# A nanobody against the response regulator MprA

The starting design is a 117-residue nanobody (VHH) that sits against a helix and a neighbouring loop of MprA, a response regulator from Calidithermus. Structures and effects on binding alike are computed from models of the complex rather than measured.

Target sequence, possibly a single domain: MALILVVDDEASIRSFLRRTLSLYGHEVMVGETGLQAVEITAERCPDLMILDYNLPGLDGLEVLEAVARRCPSHKVLMLTGREDHEVEDRAVALGVGAFVQKPIDLNRLIALVDALLESP

Starting design: QVQLVESGGGLVQSGDSLRLSCTASGRTIGIFMMGWYRQAPGKRRELVADIDILGSTDYADSVKGRFTISRDNTKDTVYLQMNSLKPEDTAVYYCNAFDGEIMQNYWGKGTQVTVSS

Backbone model:
């Protein structure tokens, strides 16, 4: 059981991931903006954040940087709908646990979630 | 590929009801999370209601108690029953199918709902 924060501005993604990860036995929080992600993590640090880059307000890299200082033990899976090697390079430099482009196979997503949650 | 065709929109008076239908072709809807979204002029598209493959539903606060989403997988059709319509419900309503296996959206072209006071 883990506490997972899903941050994505697409309601279908948030709804699907909340429902699916809850069926796998996790507690799931959701946010639709980068500012919401920062506010939520100010109150509770997740074990894993599934984070979209393209967010209104603060983008995913800004969120990653802000949350890493506050929640040093959390893991991050960055999930994005676009190819952007500069974003990927910056995410890796900021210590993201995995960077994945949508669409992604659900089984692969769950495997990445499990791997990140098991890592020290 | 899946094609989604909405129907049932129109011009109605405040307090009236409408029922929207969305019929899928190309793929069965049984493996999709289905949803209704709406977009008013100058605003972002917003979720109205969705229903997952197990039949569990969720609603925007602004429509709870007035709107009901349902699905009939044997007809590859999803419905939105809209009761007690208000002028603020005026929007283009879009059907959505979400393939959770690859996290991919499919969208209909939308149907206009206009509610006059």
């Amino acid at each position: 059981m883990a506490l997972i924060l899903v941050v994505d501005d697409e309601a279908s993604i948030r709804s699907f991931l909340r429902r699916t990860l809850s069926l796998y036995g996790h507690e799931v929080m959701v946010g639709e903006t980068g500012l919401q992600a920062v506010e939520i993590t100010a109150e509770r640090c997740p074990d894993l954040m599934i984070l979209d880059y393209n967010l209104p307000g603060l983008d995913g890299l800004e969120v990653l940087e802000a949350v890493a200082r506050r929640c040093p033990s959390h893991k991050v899976l960055m999930l994005t709908g676009r190819e952007d090697h500069e974003v990927e390079d910056r995410a890796v430099a900021l210590g993201v646990g995995a960077f994945v482009q949508k669409p992604i196979d659900l089984n692969r997503l769950i495997a990445l979630v499990d791997a990140l949650l098991e890592s020290p | 590929q899946v094609q989604l065709v909405e129907s049932g929109g129109g011009l109605v008076q405040s307090g009236d009801s409408l029922r929207l239908s969305c019929t899928a072709s190309g793929r069965t809807i049984g493996i999709f999370m289905m949803g209704w979204y709406r977009q008013a002029p100058g605003k972002r598209r917003e979720l109205v209601a969705d229903i997952d493959i197990l039949g569990s539903t969720d609603y925007a606060d602004s429509v709870k108690g007035r709107f009901t989403i349902s699905r009939d997988n044997t007809k590859d059709t999803v419905y939105l029953q809209m009761n007690s319509l208000k002028p603020e419900d005026t929007a283009v309503y879009y059907c959505n199918a979400f393939d959770g296996e690859i996290m991919q959206n499919y969208w209909g072209k939308g149907t206009q709902v206009t509610v006059s006071s």

Numbering is sequential along each chain, with no antibody scheme. CDR2 faces the basic side of the target helix, where the binder's Asp50 and Asp52 form salt bridges with Arg19, and Asp58 with Arg18. The binder's Met33 and Phe98 both rest on the target's Ser12 and Phe16. In CDR3, Met103 reaches target residues Leu17 and Leu109, while Glu101 lies along the target's Asp105 and Leu106.

Each design is compared with the parent sequence, the best one up to that point.

## The helix face and CDR3

The swaps p.Met33Leu, p.Glu101Gly and p.Ile102Thr together give a predicted loss. Binder residue 33 trades the target's Ser12 for Arg19 while staying on Phe16, and Thr102 is as peripheral as the isoleucine was. Gly101 escapes the like charge of the target's Asp105 but loses a backbone hydrogen bond with Leu106. The binder's Gln104 gains contact with the target's Pro103. No single swap can be blamed, and none is kept.

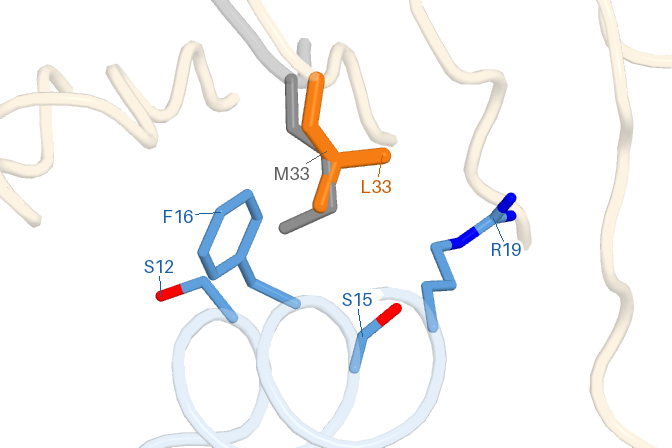
Close-up of p.Met33Leu with Ser12, Ser15, Phe16 and Arg19, the old side chain in gray, the new in orange and target residues in blue. Here and below, any dashes link polar atoms that lie close in one sampled model; the text follows the consensus of the predictions, so the two can differ.

With p.Met103Trp, predicted affinity increases sharply. Methionine touches only the target's Leu17 and Leu109, whereas tryptophan nestles among Ile13, Phe16 and Leu17 of the helix, Leu79 of a strand, and loop residues Lys102, Pro103 and Ile104. The broad indole ring probably fills a largely hydrophobic pocket that a slender chain cannot. The binder's Glu101 loses its backbone bond to Leu106, while Asp50 gains one with Arg19. This design becomes the parent sequence.

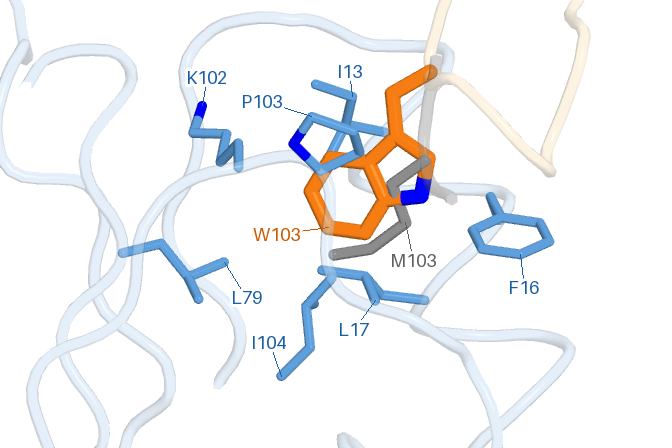
The p.Met103Trp swap among target residues Ile13, Phe16, Leu17, Leu79 and Lys102 to Ile104.

## The rim of the interface

In CDR2, p.Leu54Phe leaves predicted affinity about the same. Leucine has no consistent target contact here, and the larger ring only grazes the target's Leu23, apparently burying too little to matter. The parent sequence keeps leucine.

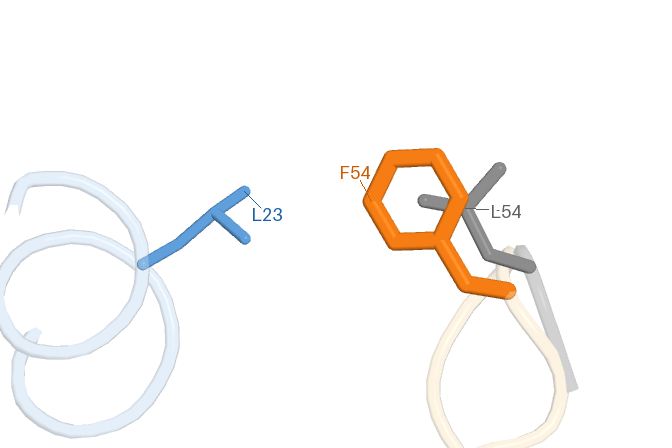
The p.Leu54Phe swap beside the target's Leu23.

The CDR3 swap p.Ile102Val also makes no real predicted difference and is not kept. Both branched side chains merely brush the target's Pro103, so removing a carbon changes little at the interface.

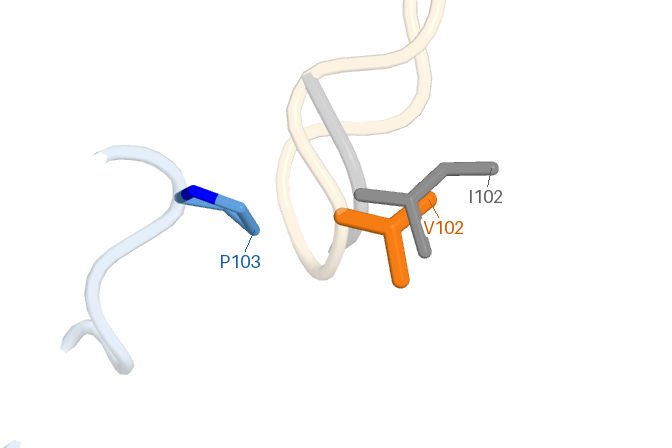
The p.Ile102Val swap beside the target's Pro103.

## The pocket between helix and loop

Combining p.Gly100Asn, p.Glu101Met and p.Trp103Tyr brings a large predicted loss. In the parent sequence, Gly100 and Glu101 only skim the target's Phe16 and Pro103, while Trp103 fills the pocket. The new design has no reliable modelled placement, so its contacts cannot show which swap is responsible. It is set aside.

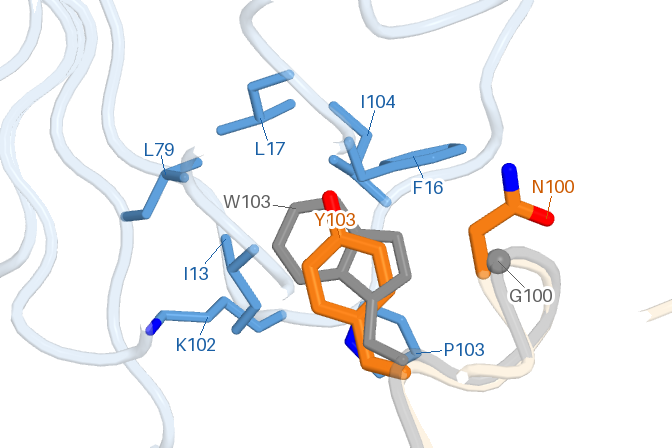
The p.Trp103Tyr and p.Gly100Asn swaps laid onto the parent's pose, near target residues Ile13, Phe16, Leu17 and Pro103.

Predicted affinity decreases steeply with p.Trp103Glu alone, and again no dependable binding position emerges. Glutamate lacks the ring that spans the pocket, and burying a charge beside the target's Ile13, Leu17 and Leu79 would probably be costly. Tryptophan stays.

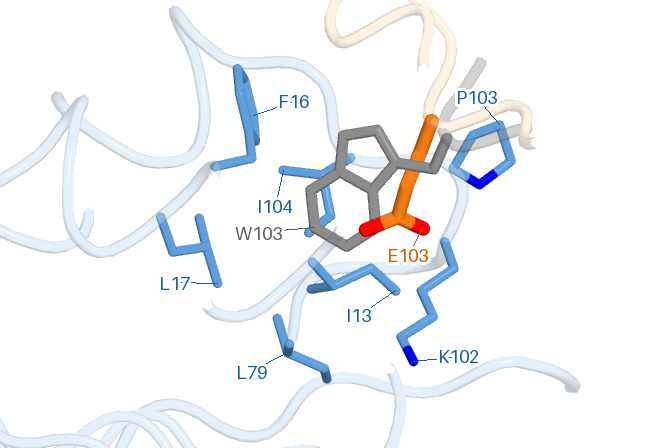
The p.Trp103Glu swap with target residues Ile13, Phe16, Leu17, Leu79 and Pro103.

## Around the target's Arg19

A design with p.Met33Leu, p.Thr57Pro and p.Ile102Thr shows a predicted gain and becomes the parent sequence. Leu33 lies against the target's Ser15, Phe16 and Arg19, where methionine met Ser12 and Phe16. Pro57 and Thr102 remain marginal, near the target's Arg19 and Pro103 respectively. Proline may stiffen CDR2, but no swap is isolated. The swaps at 33 and 102 also appear in the first design, so their value may depend on the surrounding sequence.

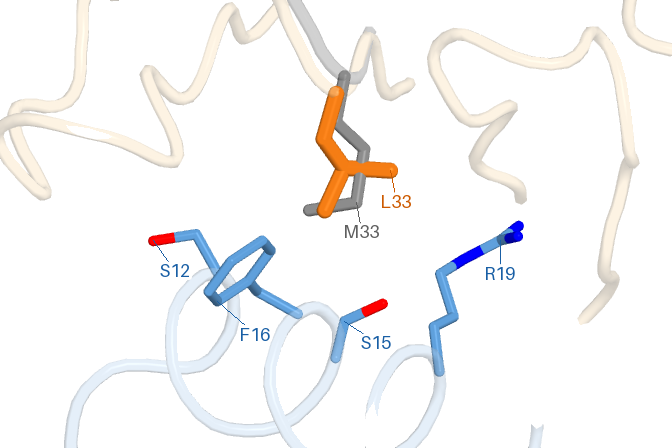
The p.Met33Leu swap with the target's Ser12, Ser15, Phe16 and Arg19.

For p.Asp50Gln, predicted affinity is much lower. Aspartate hydrogen-bonds to the target's Ser15 and holds Arg19 through a salt bridge and a backbone bond. Neutral glutamine makes only glancing contact with these residues and Phe16, which suggests that the negative charge matters. The swap is dropped.

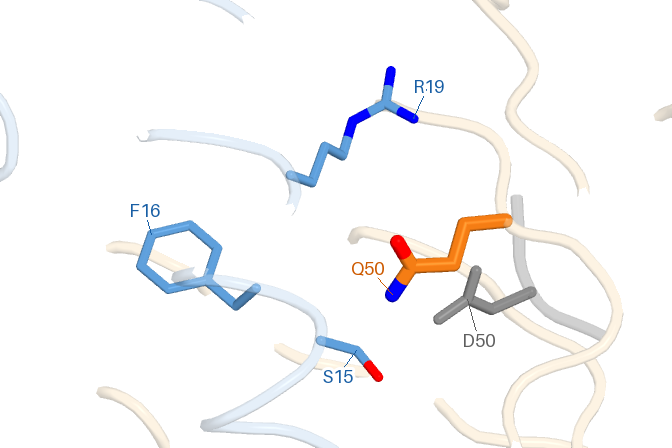
The p.Asp50Gln swap facing the target's Ser15, Phe16 and Arg19.

Pairing p.Ile29Ser with p.Asp50Glu yields a predicted gain, and both pass into the parent sequence. Binder residue 29 has no stable target contact before or after. Glu50 keeps the Ser15 hydrogen bond and Arg19 salt bridge, and its longer chain lies against Arg19 in place of the backbone bond.

The interface also shifts, with the binder's Phe32 settling onto the target's Phe16, Arg19 and Thr20. Binder residues Leu33, Tyr37 and Arg44 lose contact with the target's Phe16, Ala11 and Glu32, respectively. Either swap could contribute to the gain.

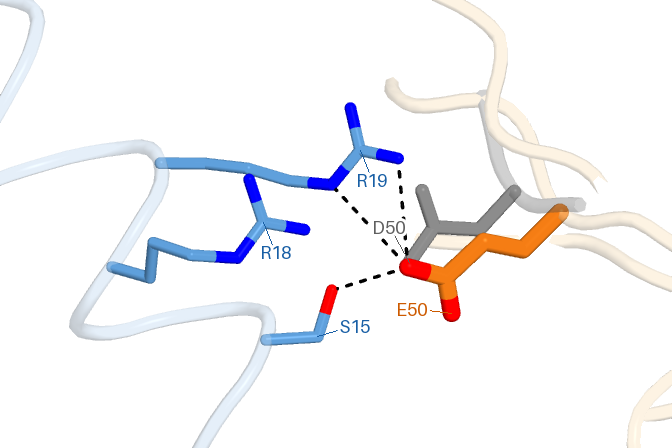
The p.Asp50Glu swap with the target's Ser15, Arg18 and Arg19.

A predicted loss follows p.Phe32Ser in CDR1. Serine still meets the target's Phe16 but cannot reach Arg19 or Thr20. The binder's Leu33 regains Phe16, apparently without making up for the missing ring, so phenylalanine is retained.

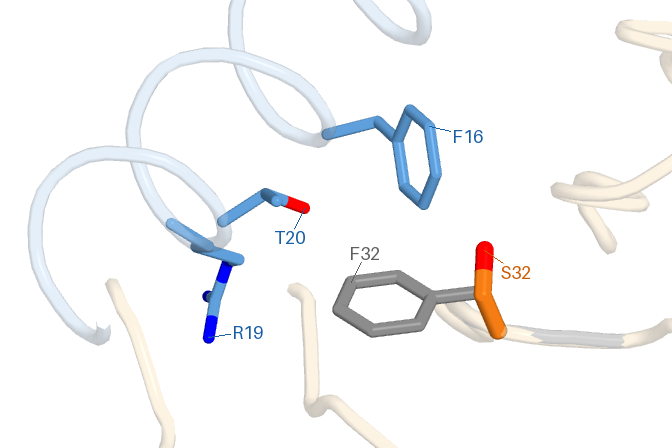
The p.Phe32Ser swap against the target's Phe16, Arg19 and Thr20.

Together, p.Asp52Gln, p.Ser56Glu and p.Gly100Tyr make predicted affinity far lower. Gln52 offers the target's Arg19 a hydrogen bond instead of a salt bridge and close packing. Glu56 preserves serine's backbone bond to Arg19, and Tyr100 leans on the Phe16 that glycine hardly reaches. The binder's Phe32 and Leu54 slip off the target's Thr20 and Leu23. The lost salt bridge is a plausible cause, though not isolated, and the parent sequence stands.

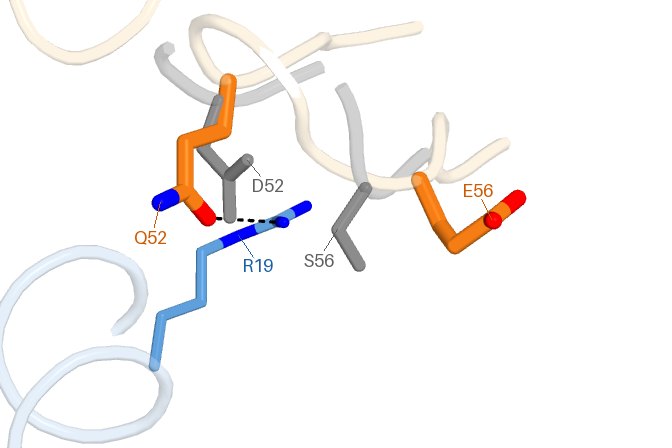
The p.Asp52Gln and p.Ser56Glu swaps around the target's Arg19.

## The aromatic contacts of CDR3 and the acids of CDR2

The pair p.Phe98Asp and p.Glu101Gly produces a large predicted loss and is discarded. The design cannot be placed on the target with confidence. Phe98 had covered the target's Ser12, Ile13 and Phe16, a mostly nonpolar patch unlikely to suit a small acid. Glu101 had only brushed the target's Pro103, although glycine there could also loosen CDR3.

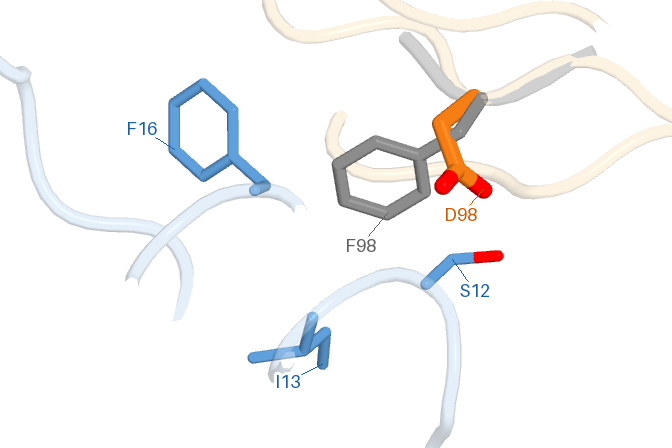
The p.Phe98Asp swap laid onto the parent's pose, with the target's Ser12, Ile13 and Phe16.

With p.Asp52Glu, p.Asp58Gln and p.Trp103Val, predicted affinity decreases greatly, and no credible complex is modelled. These swaps lengthen an acid paired with the target's Arg19, neutralize the partner of Arg18 and shrink the residue in the pocket. Any of them could hurt, and none is carried forward.

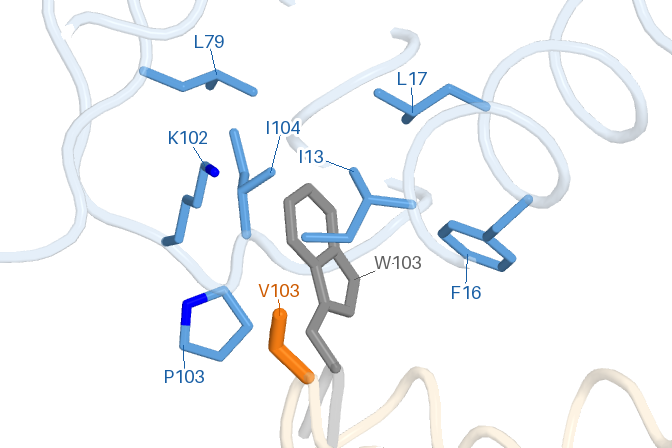
The p.Trp103Val swap laid onto the parent's pose, among target residues Ile13, Phe16, Leu17, Leu79 and Pro103.

Predicted affinity is lower for p.Leu33Ile, p.Asp52Ser and p.Trp103Tyr in combination. Ile33 adds the target's Ser15 and Phe16 to leucine's Arg19 contact, while Ser52 touches Arg19 without a salt bridge. Tyr103 keeps the target's Ile13, Phe16, Lys102 and Pro103 but misses Leu17, Leu79 and Ile104. Tyrosine can therefore occupy the pocket, if less fully. The loss cannot be apportioned among the swaps, and the parent sequence is unchanged.

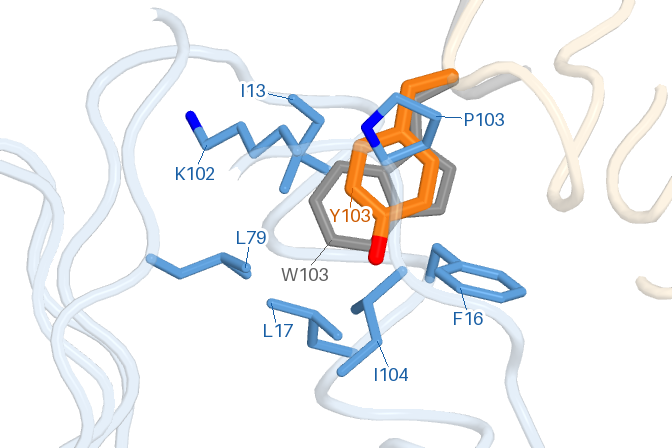
The p.Trp103Tyr swap with target residues Ile13, Phe16, Leu17, Leu79 and Lys102 to Ile104.

The swap p.Phe98Tyr gives a predicted loss and is not adopted. Both rings cover the target's Ser12, Ile13 and Phe16, although the binder's Glu50 stops packing against Arg19. The added hydroxyl may be awkward to accommodate, but the contacts offer no clear explanation.

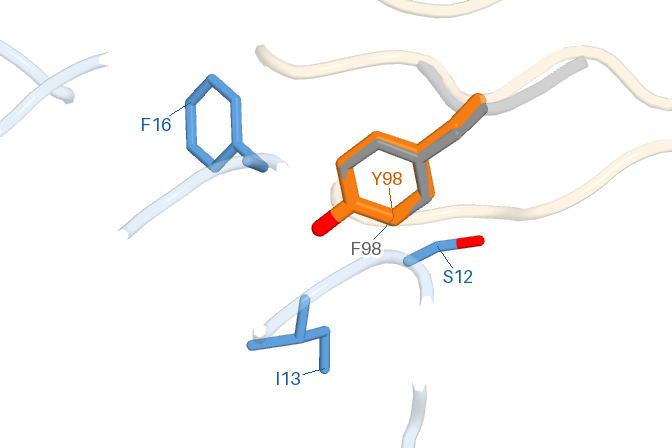
The p.Phe98Tyr swap over the target's Ser12, Ile13 and Phe16.

Under p.Trp103Asp, predicted affinity is far lower. Aspartate hydrogen-bonds to the backbone of the target's Ile104, but of tryptophan's other partners it keeps only Ile13 and Pro103. The binder's Phe32 also leaves Thr20. A polar bond seems a poor exchange for a filled hydrophobic pocket, and tryptophan remains.

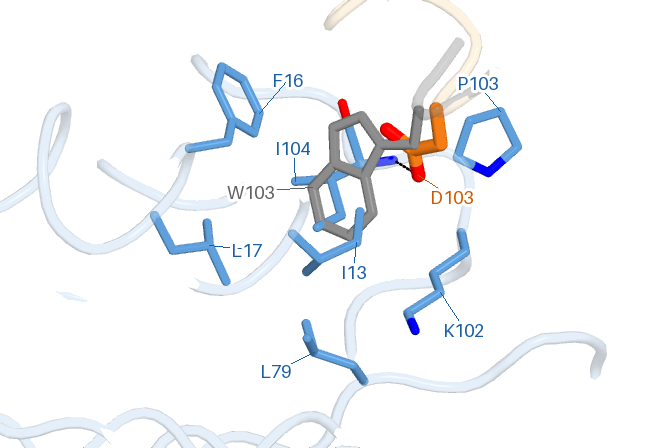
The p.Trp103Asp swap among target residues Ile13, Phe16, Leu17, Pro103 and Ile104.

On its own, p.Asp52Glu causes a large predicted loss and is not kept. Glutamate retains both the salt bridge and the packing with the target's Arg19. However, the binder's Glu50 no longer packs against that arginine, and Leu54 loses the target's Leu23. The extra carbon may push CDR2 out of position even though the charge is conserved.

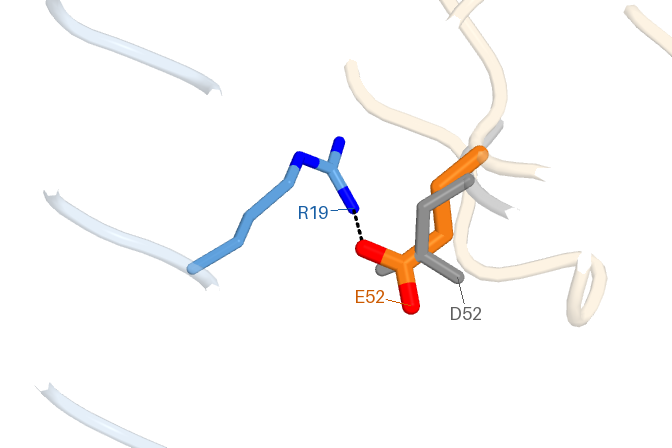
The p.Asp52Glu swap beside the target's Arg19.

## The complex as a whole

The best design carries p.Ile29Ser, p.Met33Leu, p.Asp50Glu, p.Thr57Pro, p.Ile102Thr and p.Met103Trp. Its predicted affinity is far higher than that of the starting design, and its interface is modelled with confidence.

Final design: QVQLVESGGGLVQSGDSLRLSCTASGRTSGIFLMGWYRQAPGKRRELVAEIDILGSPDYADSVKGRFTISRDNTKDTVYLQMNSLKPEDTAVYYCNAFDGETWQNYWGKGTQVTVSS

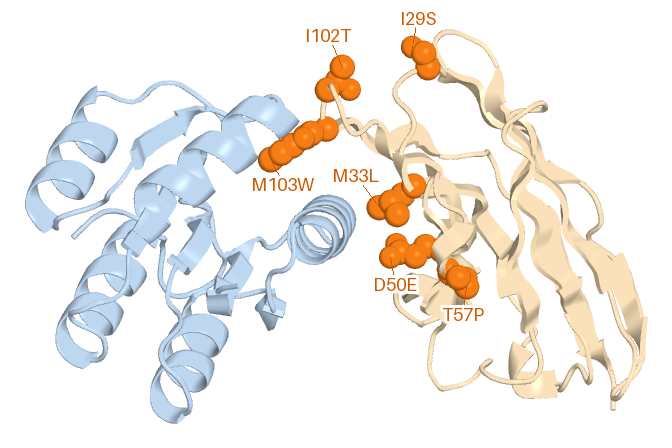
The final complex, with the target in pale blue, the binder in pale orange and side chains that differ from the start as orange spheres.

## What MprA wants from a binder

The predictions favor a large aromatic residue in the pocket bounded by the target's Ile13, Phe16, Leu17, Leu79 and Lys102 to Ile104. Tryptophan at binder position 103 serves best, and acids there fare very poorly. Two phenylalanines extend the nonpolar contact along the helix, with Phe98 preferred over tyrosine and Phe32 over serine.

Around the target's Arg19, the predictions favor acids of the right length, with glutamate or aspartate at binder position 50 and aspartate at 52. The binder's Asp58 pairs with Arg18, Ser56 makes a backbone bond with Arg19, and Asn105 hydrogen-bonds to Glu10 and Ser12, though none is tested alone. Binder positions 54 and 102 tolerate the conservative swaps tried. The changes to avoid are shrinking or charging the aromatic contacts, neutralizing position 50 and lengthening Asp52.